Engineer: The site on this WG repeat-containing protein mixes hydrophobic side chains, exposed backbone and charged groups, so a binder has to cover greasy surface while compensating polar atoms for the water they lose.

The target sequence is: MKHFILSLLLLASGLSVWAEYPRPSQAVNGKYGYYSSTGNVEIRPRYDNALDFREGFAPVEIRGKWGFINLQGRTIAKCQYQEVRNFNYGYAVVRKDNKWGVIDTDGKEVVPCVFDDLGQLSDVTSVVKKYTPVVGEQALQLQQDSVAAK

The starting design, a 91-residue minibinder, is: MSRSKNILSNENGIKQIIVVVPSKEQAKRFKAALKARGLDVTVELLEEGPDPDDEGDEPPDTVYLRVTPNDLDEAVLEAAIEAYFDVVDAD

Folding the sequences together gives this model.
Amino acid sequence: MKHFILSLLLLASGLSVWAEYPRPSQAVNGKYGYYSSTGNVEIRPRYDNALDFREGFAPVEIRGKWGFINLQGRTIAKCQYQEVRNFNYGYAVVRKDNKWGVIDTDGKEVVPCVFDDLGQLSDVTSVVKKYTPVVGEQALQLQQDSVAAK
Amino acid sequence: MSRSKNILSNENGIKQIIVVVPSKEQAKRFKAALKARGLDVTVELLEEGPDPDDEGDEPPDTVYLRVTPNDLDEAVLEAAIEAYFDVVDAD
């Protein structure tokens, strides 16, 4: 009876419960994990540093190197990067061996880390198209119709 | 004041700490230390053992515990943090 009442309240209100992304916080040993607003441990504490989720992915750091995890805590990009930016429109800018590149949501380096200057990646989508013409022609010919800048 | 930054709050204002110890033996000593100090807390086992996706240097017998105050007396969590450091610093 109690769980039926709870379910009816959610349906009756018409609210889609936006599951807030879990937030990074430290365990007593100083390692970061991710915790729900209700206090549940969603991703156990193991990272030396951790940032908020963006687009369903979060940067995490182990021993001075950054990687990415998804909402299930699965590693999509191993902790290998000197520096990262958050995912934005399905790509994240990363730095390895003092060079900048781009990964996709599978952690694949769709633009290899070959650029000396972050400014060379100011238009990530255009650079990605240039570096993945065969695969990018099929995958990047997705509808860019939701991206306004034209 | 690193101790207070490790106390987490849920949306209802209930406080907790997450304790990570490298072995089941230390987990047992930590629980005994809480009991010896008379702390009125609930200790919940969250997980133990290695994460197969983990590239970290986590010991294979790592134990993850959640400690919450039974009577909303969050001051006991600072004492629980002290008990944690007593256990891990004894090695």

Analyst: The structures and binding effects here are all computed, so treat them as plausible estimates rather than measurements. Each step mutates the template, meaning the best design so far, and is compared with it.

Engineer: Binder Glu47, in strand 3, forms a salt bridge with target Arg44. What happens to binding with E47W?

Analyst: Binding probably improves, and E47W enters the template. The tryptophan lies against target Val41 and Arg44. Covering the valine and the arginine's hydrocarbon stem seems to be worth more than the charge pair.

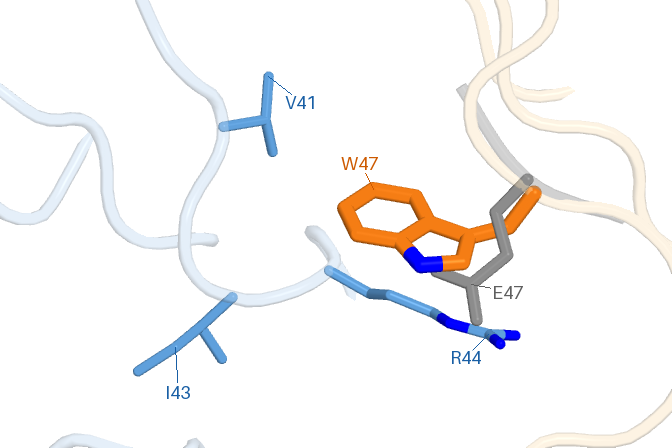
E47W, with the old side chain gray, the new one orange, and target Val41, Ile43 and Arg44 blue. Dashes in these pictures mark polar contacts in a single prediction; the description keeps to bonds found in a majority of the models.

Engineer: That Trp47 now covers target Val41 and Arg44. Tell me what W47R does to affinity.

Analyst: It lowers predicted affinity sharply, so Trp47 stays. The packing disappears, and the new arginine puts a positive charge near target Arg44, which likely repels it.

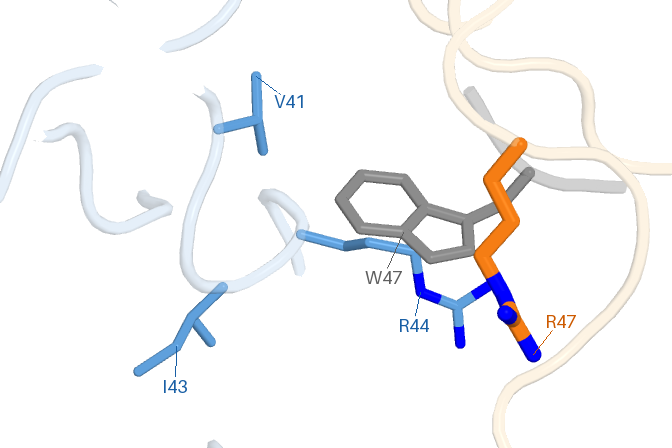
W47R beside target Val41, Ile43 and Arg44.

Engineer: Asp57, in a binder loop, pairs with target Arg63. Does D57S weaken the interaction?

Analyst: No, the modelled interaction is essentially unaffected, and the template stands. Serine gives up the salt bridge and touches target Ile62, while binder Arg66 gains a hydrogen bond to the backbone of target Gly39. These changes may roughly cancel.

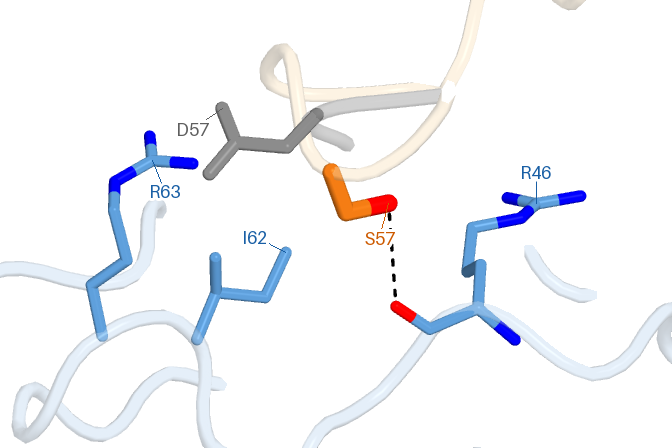
D57S near target Arg46, Ile62 and Arg63.

Engineer: Binder Tyr64, in strand 4, rests on target Arg44 and Pro45, while Val87 in helix 2 has no lasting target contact. How should Y64W+V87I rank against the template?

Analyst: Far below it in predicted binding, so both are dropped. The variant cannot be placed reliably on the target, leaving no contacts to interpret. Tryptophan might be too bulky here, but the mutations cannot be separated.

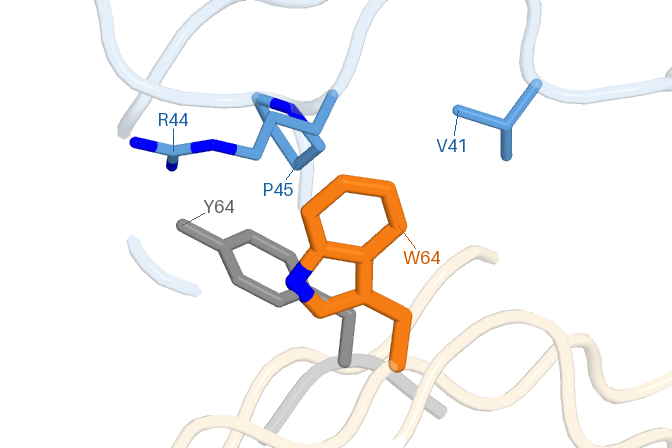
Y64W with target Val41, Arg44 and Pro45.

Engineer: Binder Val20, in strand 2, touches target Asn29. Does V20L make the association less stable?

Analyst: Yes, it is predicted to be much less stable, and valine stays. Leucine reaches target Lys31 and Pro45 as well as Asn29, while binder Asp51 loses its packing against target Arg44. The longer side chain may shift the fit unfavorably despite touching more.

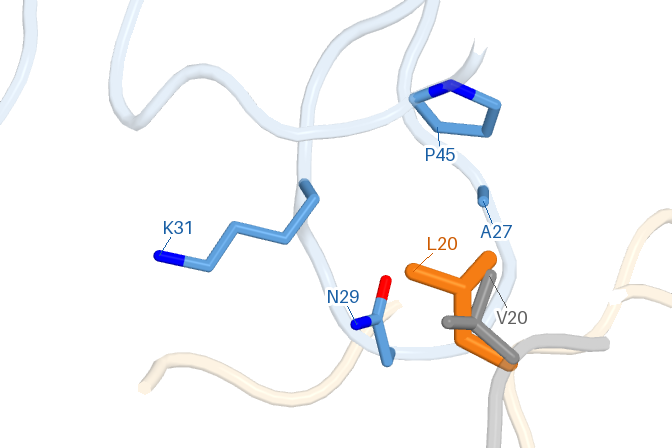
V20L among target Ala27, Asn29, Lys31 and Pro45.

Engineer: Binder loop residue Glu11 bonds backbone to backbone with target Ser37, and Gln16 in strand 2 hydrogen-bonds to the backbone of target Gly39. Is E11W+Q16D tighter, looser or the same?

Analyst: Looser, by prediction, and neither is kept. Trp11 sits against target Ala27 and Val28 instead, Asp16 has no stable partner, and binder Leu8 leaves target Tyr35. This edge of the interface seems to rearrange, and either mutation could be responsible.

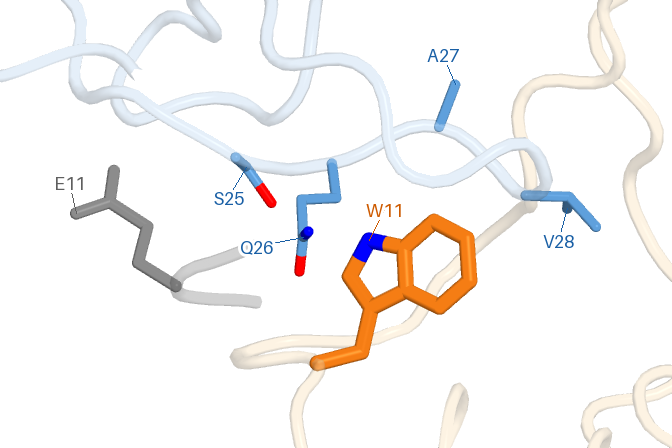
E11W near target Ser25, Gln26, Ala27 and Val28, with the old binder laid onto the new pose.

Engineer: Binder Arg66, in strand 4, only grazes target Gly39, Asn40 and Val41. What happens with R66H?

Analyst: Binding probably deteriorates, so arginine remains. Histidine makes no persistent contact with the target. Arginine's reach may help, but such faint contacts explain the loss poorly.

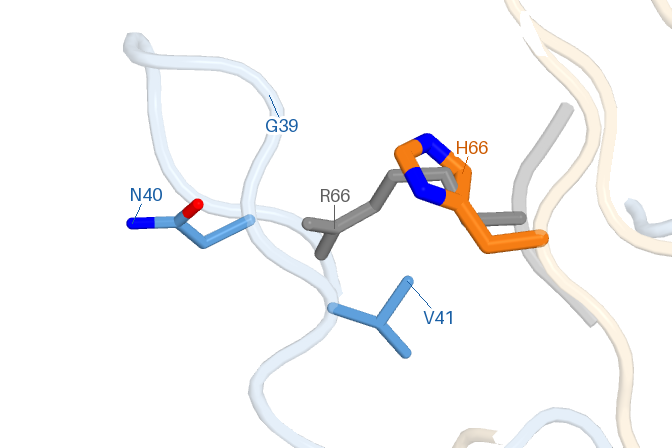
R66H beside target Gly39, Asn40 and Val41.

Engineer: Binder Ile18, in strand 2, nestles against target Ala27, Tyr35 and Val41 and bonds backbone to backbone with Val28. What does I18V do to affinity?

Analyst: It leaves computed affinity about unchanged, and the template keeps isoleucine. Valine loses target Val41 but holds the other contacts, including the backbone bond, which apparently suffices.

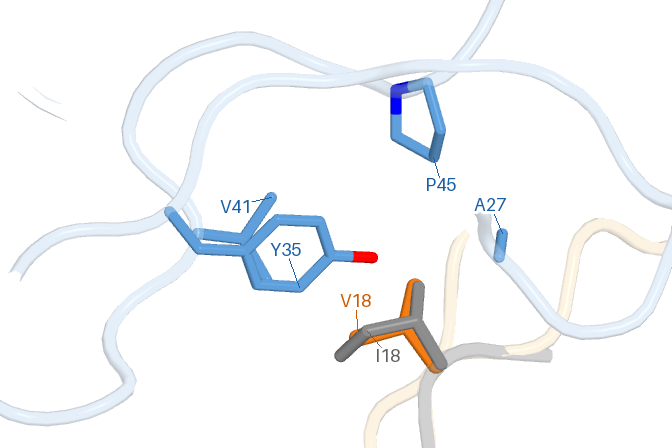
I18V among target Ala27, Tyr35, Val41 and Pro45.

Engineer: Binder Val19 in strand 2 brushes target Val28, and Phe85 in helix 2 leans on it. Does V19L+F85Y weaken the interaction?

Analyst: No, it is expected to tighten, and both join the template. Leu19 presses against target Val28, while Tyr85 keeps the ring contact and adds a hydrogen bond to that valine's backbone, as does binder Ser4. Enclosing the side chain while satisfying its backbone plausibly helps, though neither mutation can take the credit alone.

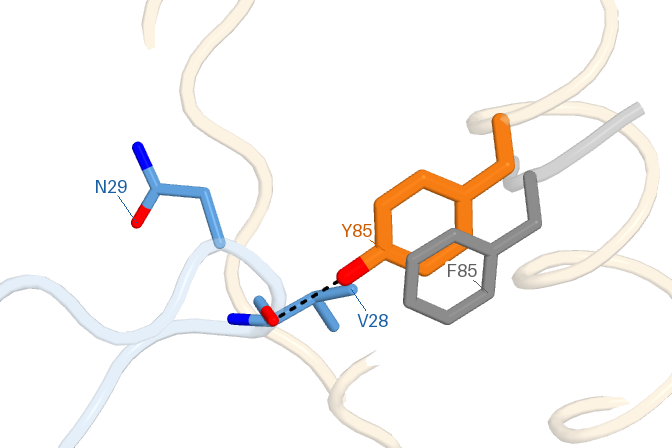
F85Y with target Val28 and Asn29.

Engineer: In the binder's acidic loop, Pro52 has no regular target partner and Asp57 still pairs with target Arg63. Where does P52E+D57S rank?

Analyst: Above the template in predicted binding, so both carry forward. Glu52 forms a salt bridge with target Arg74, Ser57 meets target Ile62, and binder Asp53 gains a hydrogen bond to target Thr75. Since D57S alone is neutral on an earlier template, the new charge pair is the likelier cause, though the mutations may cooperate.

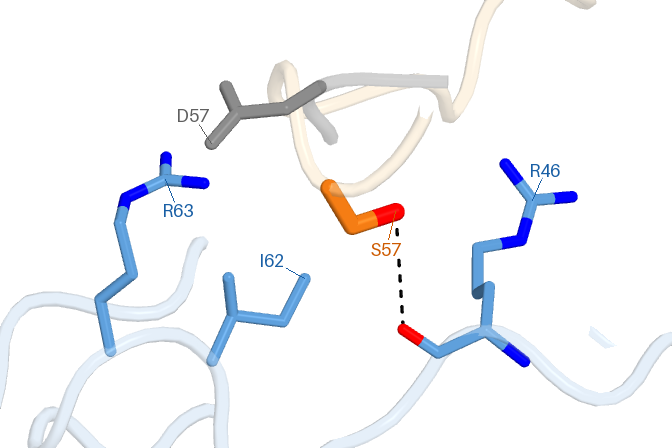
D57S beside target Arg46, Ile62 and Arg63.

Engineer: Binder Ile18 contacts target Ala27, Tyr35 and Val41, and binder Tyr64 covers target Arg44 and Pro45. Does I18L+Y64L destabilize the association?

Analyst: Yes, severely in the prediction, and the pair is discarded. Leu18 keeps isoleucine's contacts, but Leu64 holds only Pro45. Binder Gly49 also loses its hydrogen bond to target Arg44, and binder Trp47 leaves target Val41. That suggests the aromatic ring supports this patch, although I18L may contribute to the loss.

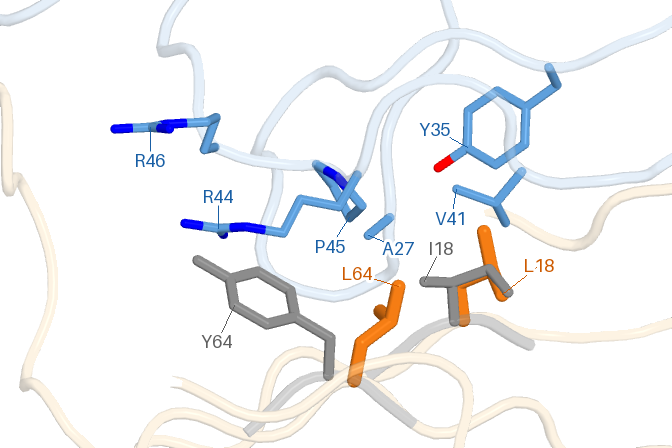
I18L+Y64L with target Ala27, Tyr35, Val41, Arg44, Pro45 and Arg46.

Engineer: Binder Leu8, in strand 1, lies against target Tyr35. Your verdict on L8T: tighter, looser or the same?

Analyst: About the same, as modelled, so the template is unchanged. Threonine hardly reaches Tyr35, which suggests that leucine's hydrophobic contact there contributes little.

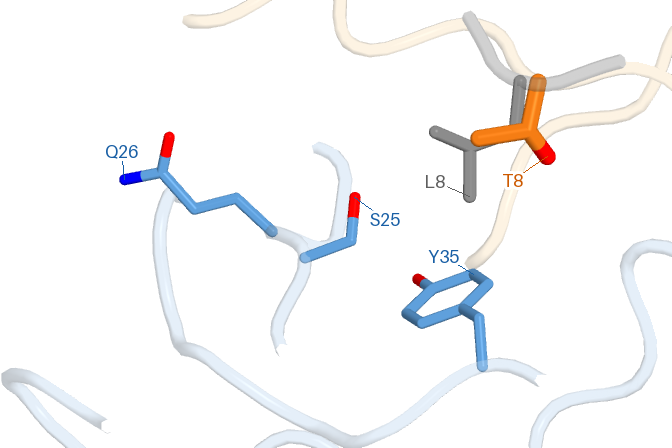
L8T near target Ser25, Gln26 and Tyr35.

Engineer: Binder Trp47 now spans target Val41, Glu42, Ile43 and Arg44, while binder Ile18 still meets target Ala27, Tyr35 and Val41. What happens with I18M+W47F?

Analyst: Binding probably weakens, and neither is adopted. Methionine keeps the old contacts and adds target Pro45, but phenylalanine misses Glu42 and Ile43. The smaller ring could be the cost, as could ordering a flexible methionine.

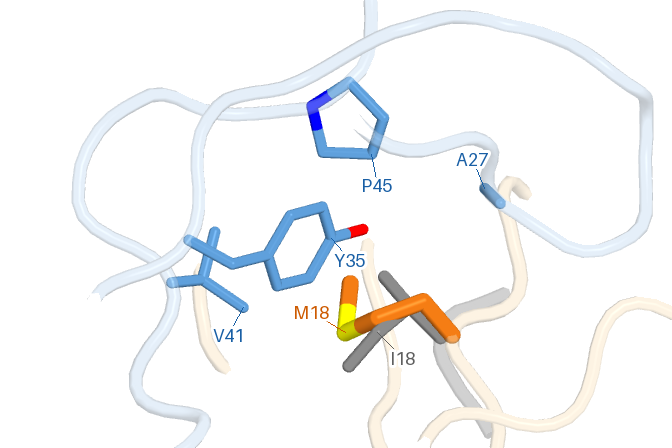
I18M among target Ala27, Tyr35, Val41 and Pro45.

Engineer: Binder Val20 touches target Asn29 and Pro45. Asp53, in the acidic loop, forms a salt bridge with target Arg74 and hydrogen-bonds to Thr75. Tell me what V20T+D53N does to affinity.

Analyst: It greatly lowers expected affinity, so the template holds. Thr20 hydrogen-bonds to target Asn29 but loses valine's packing. Asn53 bonds to the backbone of target Gly73 and Thr75 and still touches Arg74, without the salt bridge. The hydrogen bonds apparently cannot replace the lost packing and charge, though each mutation's share is unknown.

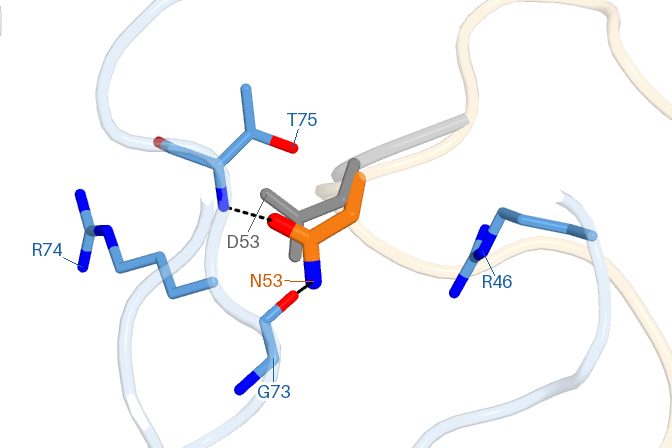
D53N with target Arg46, Gly73, Arg74 and Thr75.

Engineer: Binder Gln16 hydrogen-bonds to the backbone of target Gly39. Does Q16N weaken the interaction?

Analyst: Yes, the predicted weakening is large, and glutamine stays. The shorter amide no longer reaches the target, and binder Ser4, Asn6 and Leu46 also lose contacts. A wider shift may therefore matter more than the Gly39 bond itself.

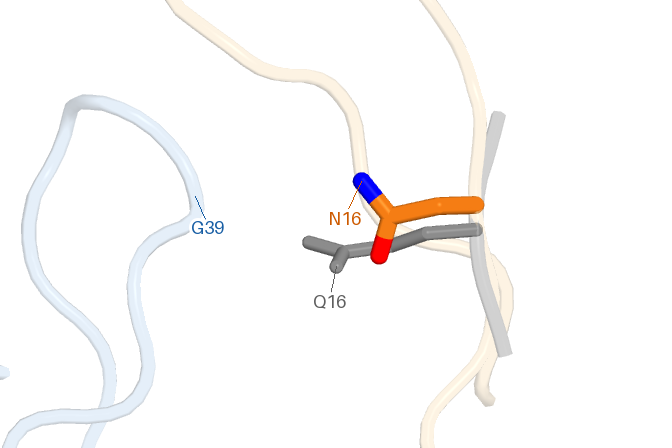
Q16N beside target Gly39.

Engineer: Binder Leu8 still rests on target Tyr35. How should L8K rank?

Analyst: Above the template in computed binding, and it is kept. Lysine retains the Tyr35 contact and hydrogen-bonds to target Ser25 and the backbone of Gln26. Its stem probably stands in for leucine while its amine reaches partners that threonine cannot. Binder Gln16 loses its bond to target Gly39 here, so that bond seems dispensable.

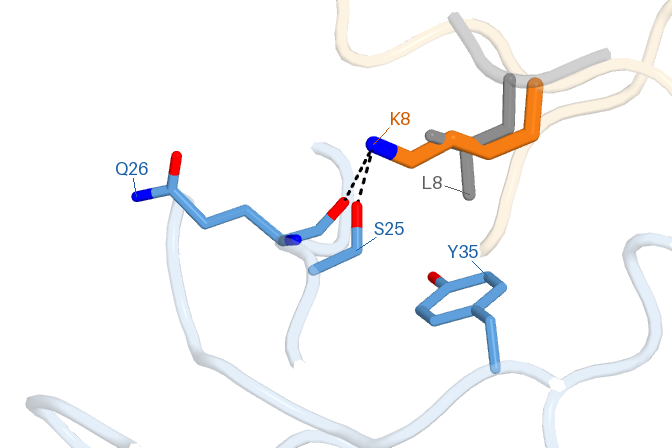
L8K with target Ser25, Gln26 and Tyr35.

Engineer: Binder Asp53 pairs with target Arg74 and bonds to the backbone of Thr75. Does D53R make the association less stable?

Analyst: Yes, modelled stability falls, so aspartate remains. Arg53 bonds to the backbone of target Gln72 but lies against Arg74, probably turning attraction into repulsion. Binder Asp51 also loses its salt bridge with target Arg44.

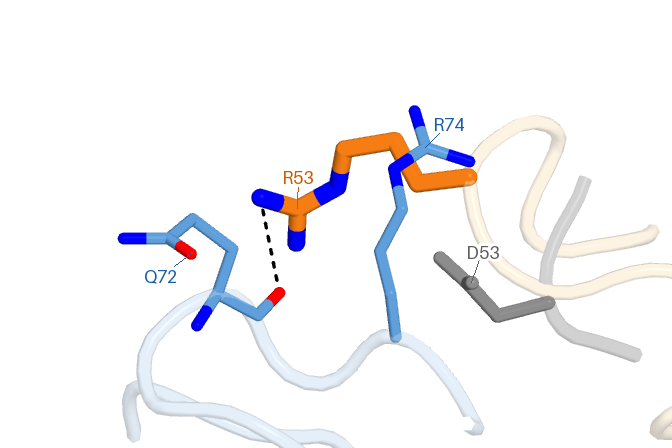
D53R near target Gln72 and Arg74, with the old binder laid onto the new pose.

Engineer: Binder Glu52 pairs with target Arg74, while binder Ser57 touches target Ile62 and Arg46 and bonds to the latter's backbone. Is E52D+S57D tighter, looser or the same?

Analyst: Looser, by prediction, and both are set aside. Asp57 restores the salt bridge with target Arg63, but Asp52 scarcely reaches target Arg74, and binder Asp53 loses its bridge there too. Given the earlier tie between aspartate and serine at position 57, shortening Glu52 is the likelier cause.

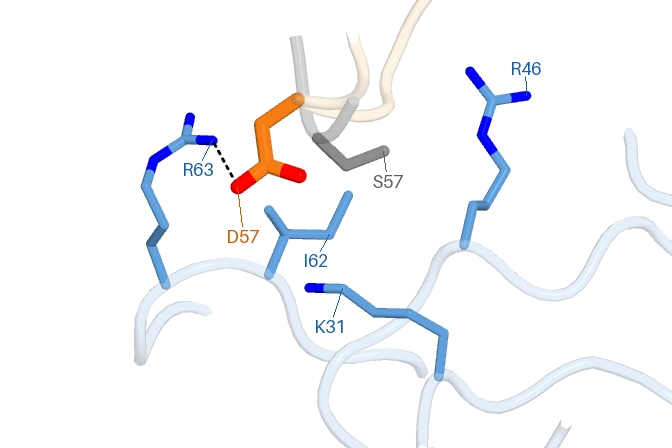
S57D among target Lys31, Arg46, Ile62 and Arg63.

Engineer: Which design comes out best overall?

Analyst: The one carrying L8K+V19L+E47W+P52E+D57S+F85Y. It is predicted to bind far better than the starting design, with a confidently modelled interface.

Its sequence is: MSRSKNIKSNENGIKQIILVVPSKEQAKRFKAALKARGLDVTVELLWEGPDEDDEGSEPPDTVYLRVTPNDLDEAVLEAAIEAYYDVVDAD

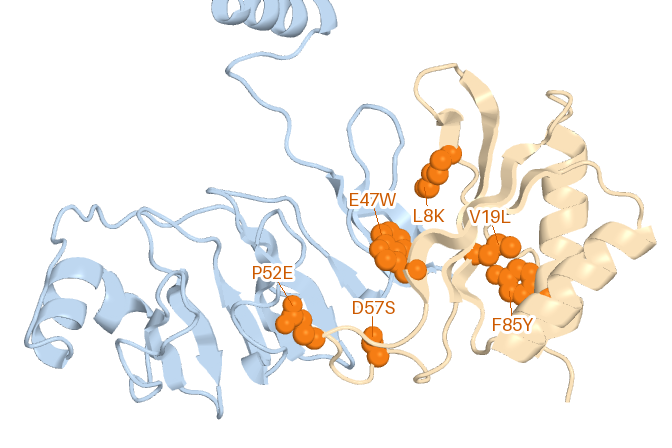
The final complex, with the target pale blue, the binder pale orange and side chains that differ from the start as orange spheres.

Engineer: What does this target want from a binder?

Analyst: The predictions favor a hydrophobic enclosure for target Val28, built from binder Ile17, Leu19, Ile81, Tyr84 and Tyr85, with the valine's backbone hydrogen-bonded by Tyr85 and the backbone of binder Ile18. Isoleucine or valine suits position 18, and a compact valine suits position 20. Along target Val41 to Pro45, they favor broad aromatic cover from binder Trp47 and Tyr64.

Around that center, charge and reach appear to count. Binder Asp51, Glu52 and Asp53 complement target Arg44, Arg46 and Arg74, and binder Lys8 reaches polar groups beyond target Tyr35. Binder position 57 seems to accept serine or aspartate, while Gln16 and Arg66 are best retained, although their contacts do not fully explain why.

The predictions disfavor arginine at binder positions 47 and 53, where it faces target arginines, and the longer leucine at 20. On the less certain evidence of paired mutations, they also discourage replacing Tyr64, shrinking Trp47 or shortening Glu52.